The target is Mu-like prophage FluMu protein gp41.

Target sequence: MKITLAKPVTYKEQEYKELDIDLDGLNGIDLMKANAAQRGNPDNVVPALSMGYQAQVAAFAANVPIEVIHQLCAPDFVKVTIEVQNFLLGRD

Starting antibody Fv, numbered sequentially along each chain: VH: QVQLVQSGAEVKKPGASVKVSCKASGYDNEYYTIHWVRQAPGQGLEWMGRIQFYYGLTKYAPRLQDRVTMTRDTSTSTVYMELSSLRSEDTAVYYCARSERGSEGKFQYWGQGTTVTVSS VL: DVVMTQSPLSLPVTLGQPASISCKSSQSLQTDEGKNYLNWFQQRPGQSPRRLIYEASNRVSGVPDRFSGSGSGTDFTLKISRVEAEDVGVYYCMQGLTSPITFGQGTRLEIK

Here is the predicted structure of the unmutated complex.
């Protein structure tokens, strides 16, 4: 999924105006790595429903710092995390 | 200035493997993608796959996924592409190319190419 | 896989004259937001490819303004307004929307 951000994000002097979120490029090992990166997150009880896990999966799929996902405006963040949730749950 | 330097030319026999390196220098972040693209003599370009340097995540062209492996060494800023079970049709120039921001093939920077010759 | 078809495959041009290269994709390269994920590359003899155009019509910084891209959906065109000797080489279109990334066959531009 390629999306244009409603509000660009600047992180470490890099401006992000869009994200190329390639969820189909991820495999089971990648998802396990994303879960490992969420170690110590108390909200990561059911990973597929955790916004923290969804954000980490999005960061992997887009190859951006997770901080870029965290700094998305609320509409962009919701759009991204819902797309990840649907992918993880097998929904279209 | 970003620069990609590849390992030298290789001559291999059918059935062998080859491992080509691509060393990145002159950059200020780790969130980039290295793509591998090959070009058989007198032919066009074929995308082989990519590896995210920071996360180490890979994606391969379906035609090659059983024979290609990409890895990286964060301590040396080097990416490796290994192609196994070589055939004569694998004779090509192999390029690494770098994309920044996301996983799409923007290919802002290219290595000089590595010639791999497969002959008996 | 998305098939990228270029025409012509060989393009002899007189210096100072325009050149035009067509690229057609087997699937739309346009997103819901209206962007077209079509790139044009130039490969000079003996060199690595370099990107000229991204998102169908945006010129990469440092590319001469005699190069322009147009088109949408499945039909795209690269134009060179006045061909110079340094423009000799092979030109490739490439789609980056759908994995695997795929290239056109290439168009060899020659000075006649």
């Amino acid at each position: 999924m390629k999306i244009t951000l409603a509000k660009p994000v600047t992180y470490k002097e890099q401006e992000y105006k869009e994200l190329d979120i390639d969820l189909d490029g991820l495999n089971g090992i990648d998802l396990m790595k994303a879960n490992a990166a969420q170690r110590g997150n108390p909200d990561n009880v059911v990973p597929a429903l955790s916004m923290g896990y969804q954000a980490q999966v999005a960061a992997f799929a887009a190859n951006v710092p997770i901080e870029v996902i965290h700094q998305l405006c609320a509409p962009d963040f919701v759009k991204v995390t819902i797309e990840v949730q649907n992918f993880l749950l097998g929904r279209d | 200035q970003v620069q990609l330097v590849q390992s030298g030319a290789e001559v291999k026999k059918p059935g062998a493997s080859v491992k080509v390196s691509c060393k990145a220098s002159g950059y200020d972040n780790e969130y980039y993608t290295i793509h591998w693209v090959r070009q058989a003599p007198g032919q066009g370009l074929e995308w082989m796959g990519r590896i995210q340097f920071y996360y180490g995540l890979t994606k391969y062209a379906p035609r090659l996924q059983d024979r290609v492996t990409m890895t990286r060494d964060t301590s040396t800023s080097t990416v490796y592409m290994e192609l196994s079970s070589l055939r004569s049709e694998d004779t090509a120039v192999y390029y690494c190319a770098r994309s920044e921001r996301g996983s799409e093939g923007k290919f802002q920077y290219w290595g000089q190419g590595t010639t791999v010759t497969v002959s008996s | 896989d998305v098939v990228m078809t270029q025409s012509p495959l060989s393009l002899p041009v007189t210096l100072g004259q325009p050149a035009s290269i067509s690229c057609k994709s087997s699937q739309s390269l346009q997103t819901d937001e209206g962007k077209n994920y079509l790139n044009w590359f130039q490969q000079r003899p003996g060199q690595s490819p370099r990107r000229l155009i991204y998102e169908a019509s945006n010129r990469v910084s440092g590319v001469p303004d005699r190069f322009s891209g147009s088109g949408s959906g499945t039909d795209f065109t690269l134009k060179i307004s006045r061909v110079e000797a340094e423009d000799v080489g092979v030109y490739y279109c490439m789609q980056g929307l759908t994995s695997p990334i795929t290239f056109g066959q290439g168009t060899r531009l020659e000075i006649k």

All structures and binding effects described here are computed predictions, and none has been measured.

The first variant, heavy-chain R101→P, brings a predicted gain. In CDR-H3, the arginine hydrogen-bonds to target Q14 and the backbone of E15 while resting against Y16. Proline keeps only the Y16 contact, and the backbone of heavy-chain Y31 picks up a hydrogen bond to target N63. The rigid ring may favor a loop shape worth more than the lost bonds. This variant becomes the incumbent, the design on which further replacements are made and against which they are judged.

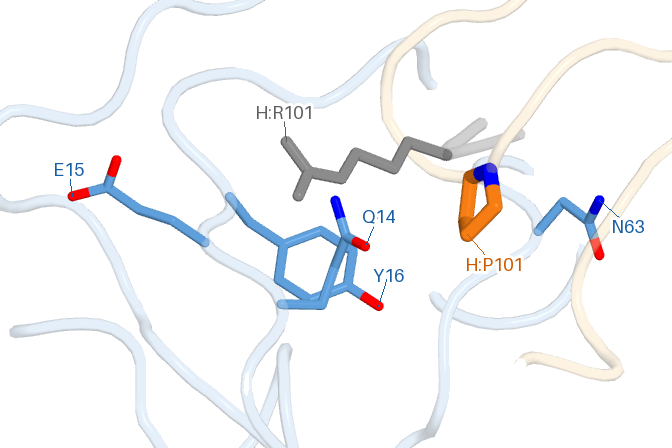
Heavy-chain R101→P, with the old side chain gray, the new one orange, and target Q14, E15, Y16 and N63 blue. Throughout, dashed lines are the polar contacts of just the one model drawn; the text counts only contacts that most of the models share.

Heavy-chain Y55→L + light-chain L97→W is expected to hurt. The CDR-H2 tyrosine lies against target A59, F60 and N63 and hydrogen-bonds to the V64 backbone, whereas leucine reaches only F60. Heavy-chain T33 and Q52 also lose hydrogen bonds to the target. The light-chain tryptophan meets target K2, as its predecessor does. The thinner heavy-chain contacts look like the cause, but the pairing leaves that open.

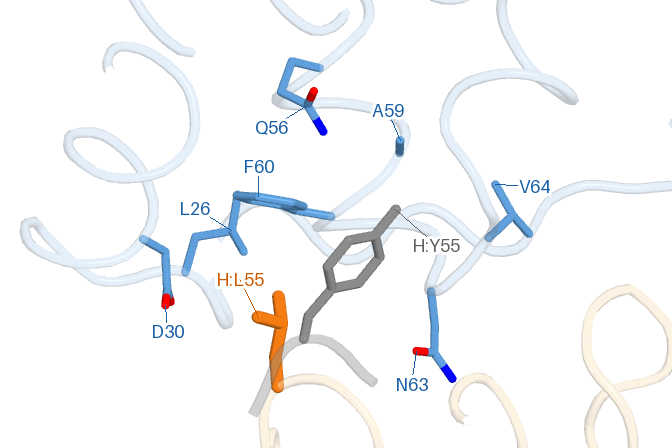
Heavy-chain Y55→L beside target A59, F60, N63 and V64.

Heavy-chain Y55→F + light-chain Y37→F gives a predicted loss. Both rings keep their neighbors: target A59, F60 and N63 for the first, target K2 for the second. Without a hydroxyl, however, heavy-chain F55 cannot bond to the target V64 backbone. A new hydrogen bond from heavy-chain N29 to target Q14 apparently fails to offset the pair's cost.

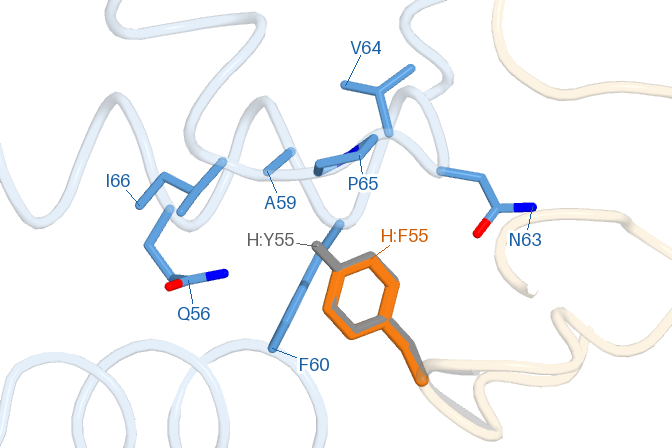
Heavy-chain Y55→F, one of the paired replacements, with target A59, F60, N63 and V64.

Next, heavy-chain Y31→H + Y55→W is predicted to destabilize the complex. Histidine preserves the contacts with target N63, V64 and P65. Tryptophan keeps those of the tyrosine it replaces and adds a hydrogen bond to the target A59 backbone. The contacts therefore do not explain the loss, and neither replacement can be singled out.

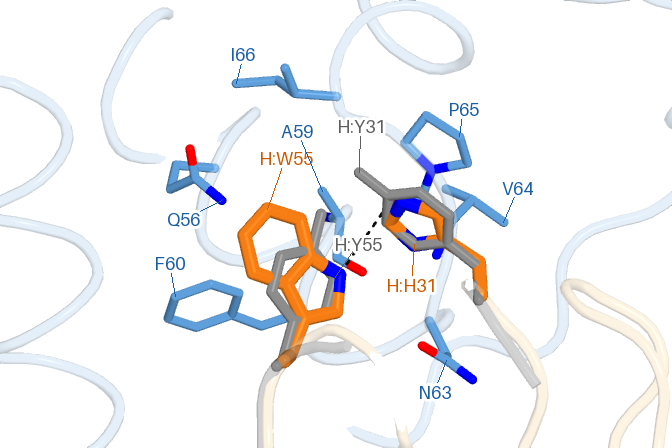
Heavy-chain Y31→H + Y55→W around target A59, F60, N63, V64 and P65.

A predicted loss follows from heavy-chain P101→M. Methionine touches target Q14 as well as Y16, but the bond between the heavy-chain Y31 backbone and target N63 disappears. Both arginine and methionine reach more of the target than proline and fare worse, which suggests that loop shape matters more than reach here.

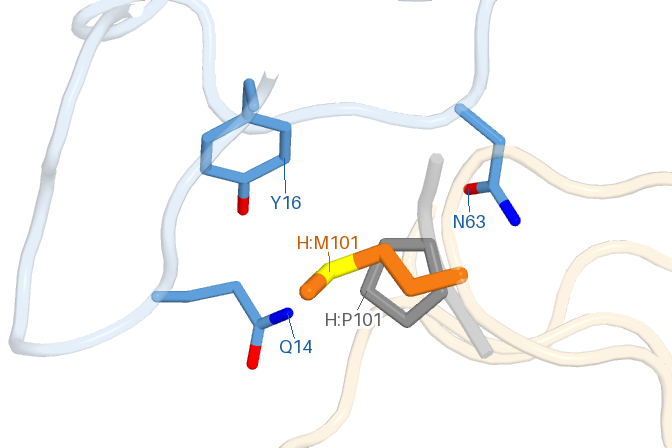
Heavy-chain P101→M with target Q14, Y16 and N63.

On its own, heavy-chain Y55→F is expected to hurt. Phenylalanine stays against target F60 and N63 but gives up the A59 contact and the hydrogen bond to the V64 backbone. Since the variant differs from the incumbent by just a hydroxyl, that group appears valuable, probably because it satisfies a polar backbone atom while holding the ring in position.

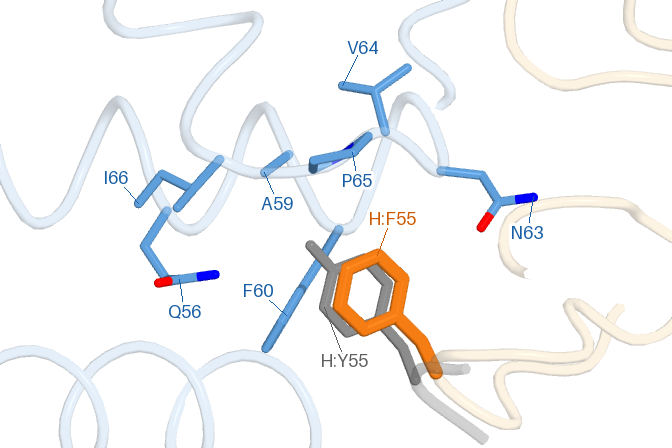
Heavy-chain Y55→F alone, near target A59, F60, N63 and V64.

Heavy-chain T33→Y + light-chain K35→E leaves predicted binding about the same. The heavy-chain position trades a hydrogen bond to target N63 for simple packing. The light-chain charge reversal switches salt-bridge partners, from acidic target E18 to basic K2. Elsewhere, heavy-chain P101 gains contact with target N63, but hydrogen bonds to N63 and the T4 backbone are lost, and heavy-chain E104 approaches the similarly charged target D22. These changes may cancel out, and the incumbent stays.

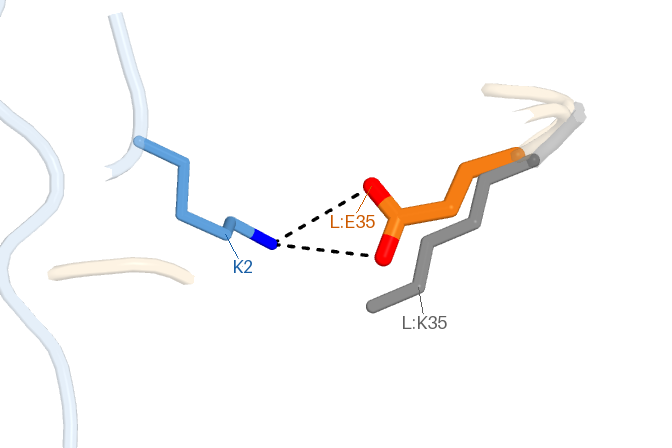
Light-chain K35→E near target K2, with the old binder superimposed on the new pose.

Heavy-chain N29→Y + S103→V is predicted to stabilize the complex. The asparagine in CDR-H1 only grazes target Q14 and Y16, while the longer tyrosine settles against Q14 and hydrogen-bonds to Y16. In CDR-H3, the serine has no consistent partner, and the valine bonds to target E18 through its own backbone. Either replacement could supply the gain, which comes despite heavy-chain Y31 losing its backbone bond to target N63. Both enter the incumbent.

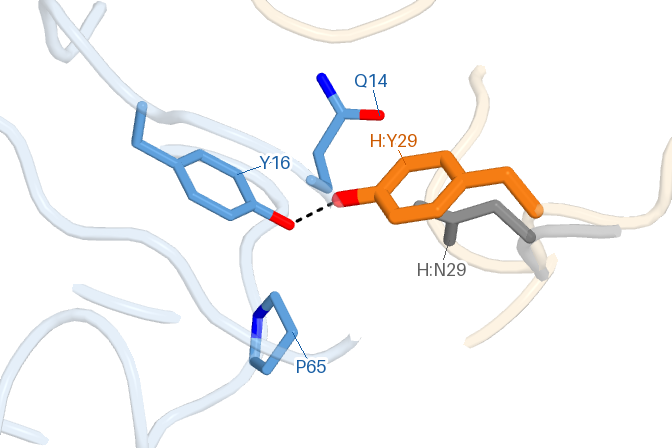
Heavy-chain N29→Y alongside target Q14, Y16 and P65.

With heavy-chain Y29→I, the result is a predicted loss. Isoleucine still meets target Q14, but its hydrocarbon side chain cannot hydrogen-bond to Y16. A new contact between heavy-chain P101 and target V64 does not rescue the variant. This site seems to reward tyrosine's combination of length and a polar tip.

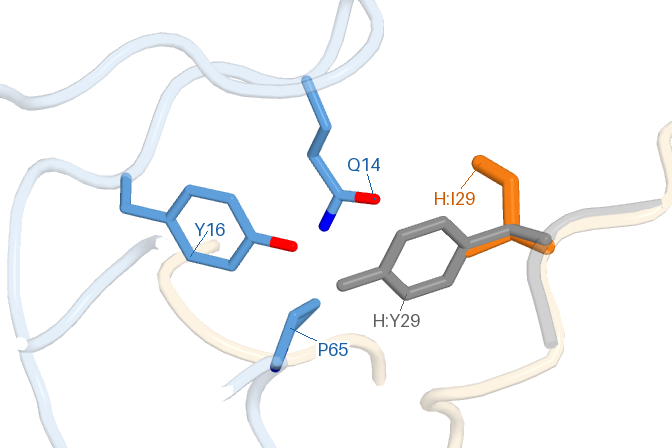
Heavy-chain Y29→I facing target Q14, Y16 and P65.

Heavy-chain L57→I is expected to help. Leucine touches target D30 and F60, and isoleucine, branching closer to the backbone, keeps both and adds L26. The light-chain G96 backbone also gains a hydrogen bond to target K2, while heavy-chain K106 loses a salt bridge to target D20. A closer fit against the nonpolar target L26 and F60 is a plausible explanation. The isoleucine is carried forward.

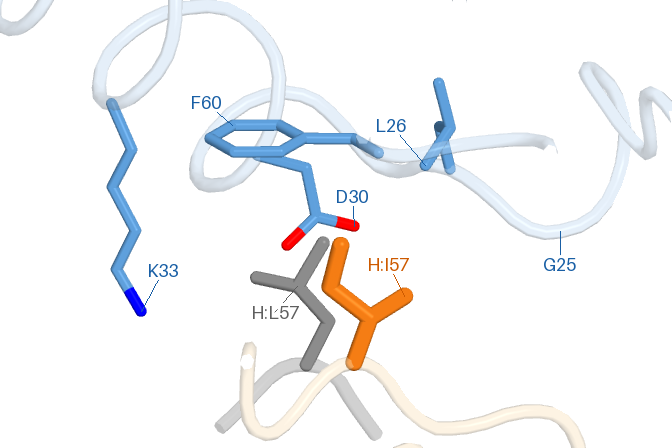
Heavy-chain L57→I among target G25, L26, D30, K33 and F60.

Heavy-chain Y31→L produces a large predicted loss. Both side chains sit against target V64 and P65, so the contact partners alone cannot account for it. Aromatic rings often stack well on proline, and a branched leucine may be a poor substitute for that flat face.

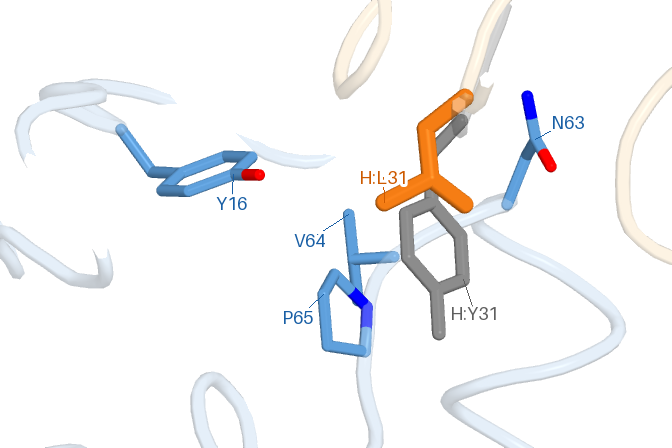
Heavy-chain Y31→L next to target Y16, N63, V64 and P65.

Heavy-chain G102→D is predicted to destabilize the complex severely. The glycine only brushes target E18, and the variant cannot be placed reliably on the target, so its contacts are unknown. Aspartate could bring negative charge too near E18, or any side chain might disturb a loop conformation that depends on glycine.

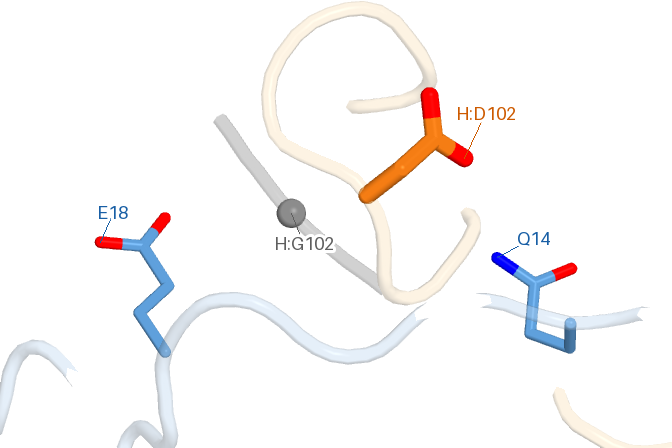
Heavy-chain G102→D near target Q14 and E18, with the variant overlaid on the incumbent's pose.

Heavy-chain V103→S + light-chain I101→Y yields a predicted gain. The restored serine hydrogen-bonds to target E18 in place of valine's backbone bond. In CDR-L3, the tyrosine just reaches target D20, where isoleucine has no lasting contact, and heavy-chain E104 now rests against D20 too. Hydroxyl-bearing side chains may suit this acidic strand, though the individual effects cannot be separated. Both replacements join the incumbent.

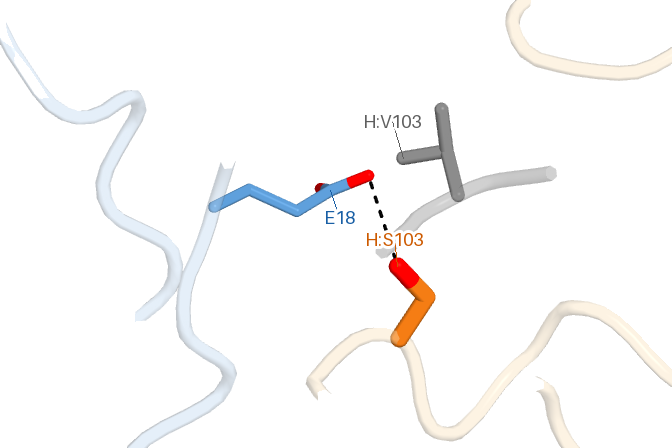
Heavy-chain V103→S and target E18, with the old binder superimposed on the new pose.

Heavy-chain R50→K + I57→V is expected to hurt badly. Lysine retains arginine's salt bridge to target D22, while the shorter valine keeps target L26 and D30 but loses F60. Heavy-chain Y29 also stops leaning on target Y16, and target E18 exchanges its hydrogen bond with heavy-chain S103 for a salt bridge with light-chain K35. Chemically conservative replacements can thus disturb distant contacts, though which one does the damage is unresolved.

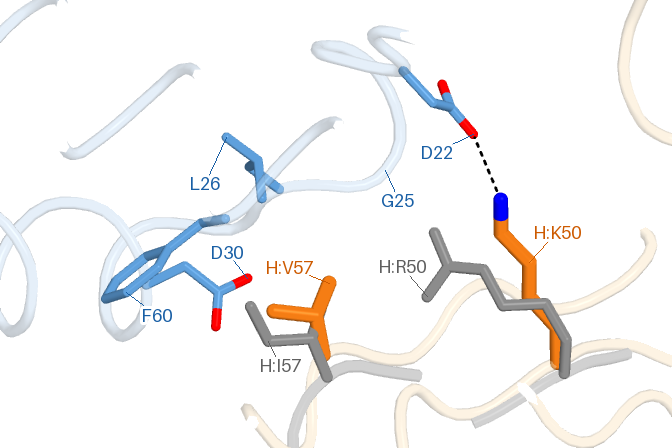
Heavy-chain R50→K + I57→V with target D22, G25, L26, D30 and F60.

For heavy-chain Y29→F + light-chain G96→I, the prediction is a loss. Phenylalanine holds on to target Q14 but neither touches nor bonds to Y16. The light-chain backbone bond to target K2 survives, while heavy-chain P101 and S103 lose their links to target Q14 and E18, respectively. The missing Y16 bond echoes the isoleucine variant at heavy-chain position 29, although added light-chain bulk could also contribute.

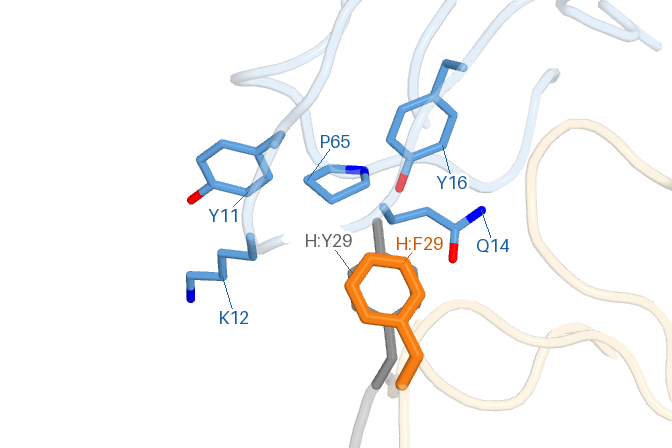
Heavy-chain Y29→F amid target Y11, K12, Q14, Y16 and P65.

Heavy-chain Y55→I + G102→L comes with a large predicted loss. Isoleucine keeps target F60 but forfeits N63 and the V64 backbone bond. In the incumbent, the glycine now forms a backbone-to-backbone hydrogen bond with target D20. Leucine loses it and merely skims the target from Q14 to E18. Both positions have already proved sensitive, so both may share the cost.

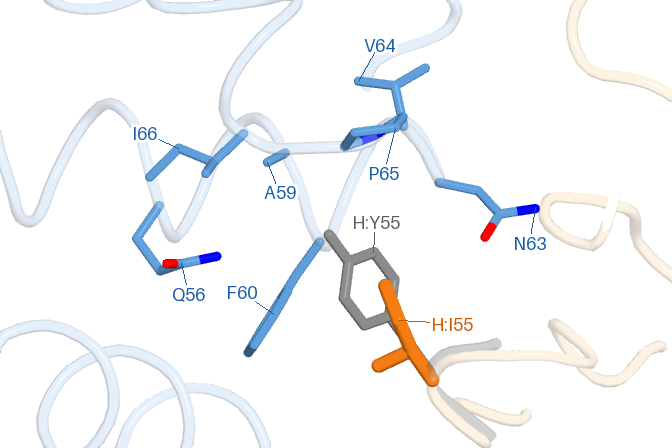
Heavy-chain Y55→I beside target A59, F60, N63 and V64.

The best design overall is the incumbent carrying heavy-chain N29→Y + L57→I + R101→P and light-chain I101→Y, with heavy-chain position 103 back at its original serine. It shows a large predicted gain over the start, and its interface is modelled with confidence.

Final sequence: VH: QVQLVQSGAEVKKPGASVKVSCKASGYDYEYYTIHWVRQAPGQGLEWMGRIQFYYGITKYAPRLQDRVTMTRDTSTSTVYMELSSLRSEDTAVYYCARSEPGSEGKFQYWGQGTTVTVSS VL: DVVMTQSPLSLPVTLGQPASISCKSSQSLQTDEGKNYLNWFQQRPGQSPRRLIYEASNRVSGVPDRFSGSGSGTDFTLKISRVEAEDVGVYYCMQGLTSPYTFGQGTRLEIK

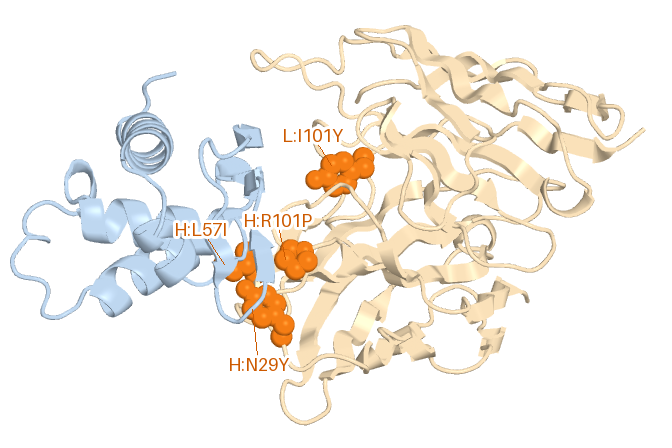
The final complex, with the target pale blue, the binder pale orange and side chains that differ from the start as orange spheres.

The predictions favor a binder that covers the target's F60 to P65 stretch with aromatic rings and hydrogen bonds. Heavy-chain Y31 lies over target V64 and P65, and heavy-chain Y55 pairs ring contact with a bond to the V64 backbone, supported by heavy-chain Y32, T33 and Q52 around target N63. Isoleucine is preferred at heavy-chain 57, spanning target L26, D30 and F60, and tyrosine at heavy-chain 29, where it can bond to target Y16.

Along the target's Q14 to D20 stretch, the favored CDR-H3 has compact residues: heavy-chain P101, G102 and S103, with the serine's advantage seen only alongside light-chain Y101. Basic heavy-chain R50 and K59 meet target D22, while light-chain E33, K35, Y37, G96 and L97 cover target K2 to T4, though none of these is tested alone. The predictions argue against removing the hydroxyl at heavy-chain 29 or 55, losing the ring at 31, placing a long flexible side chain at 101, adding bulk or negative charge at 102, or shortening 50 and 57 together.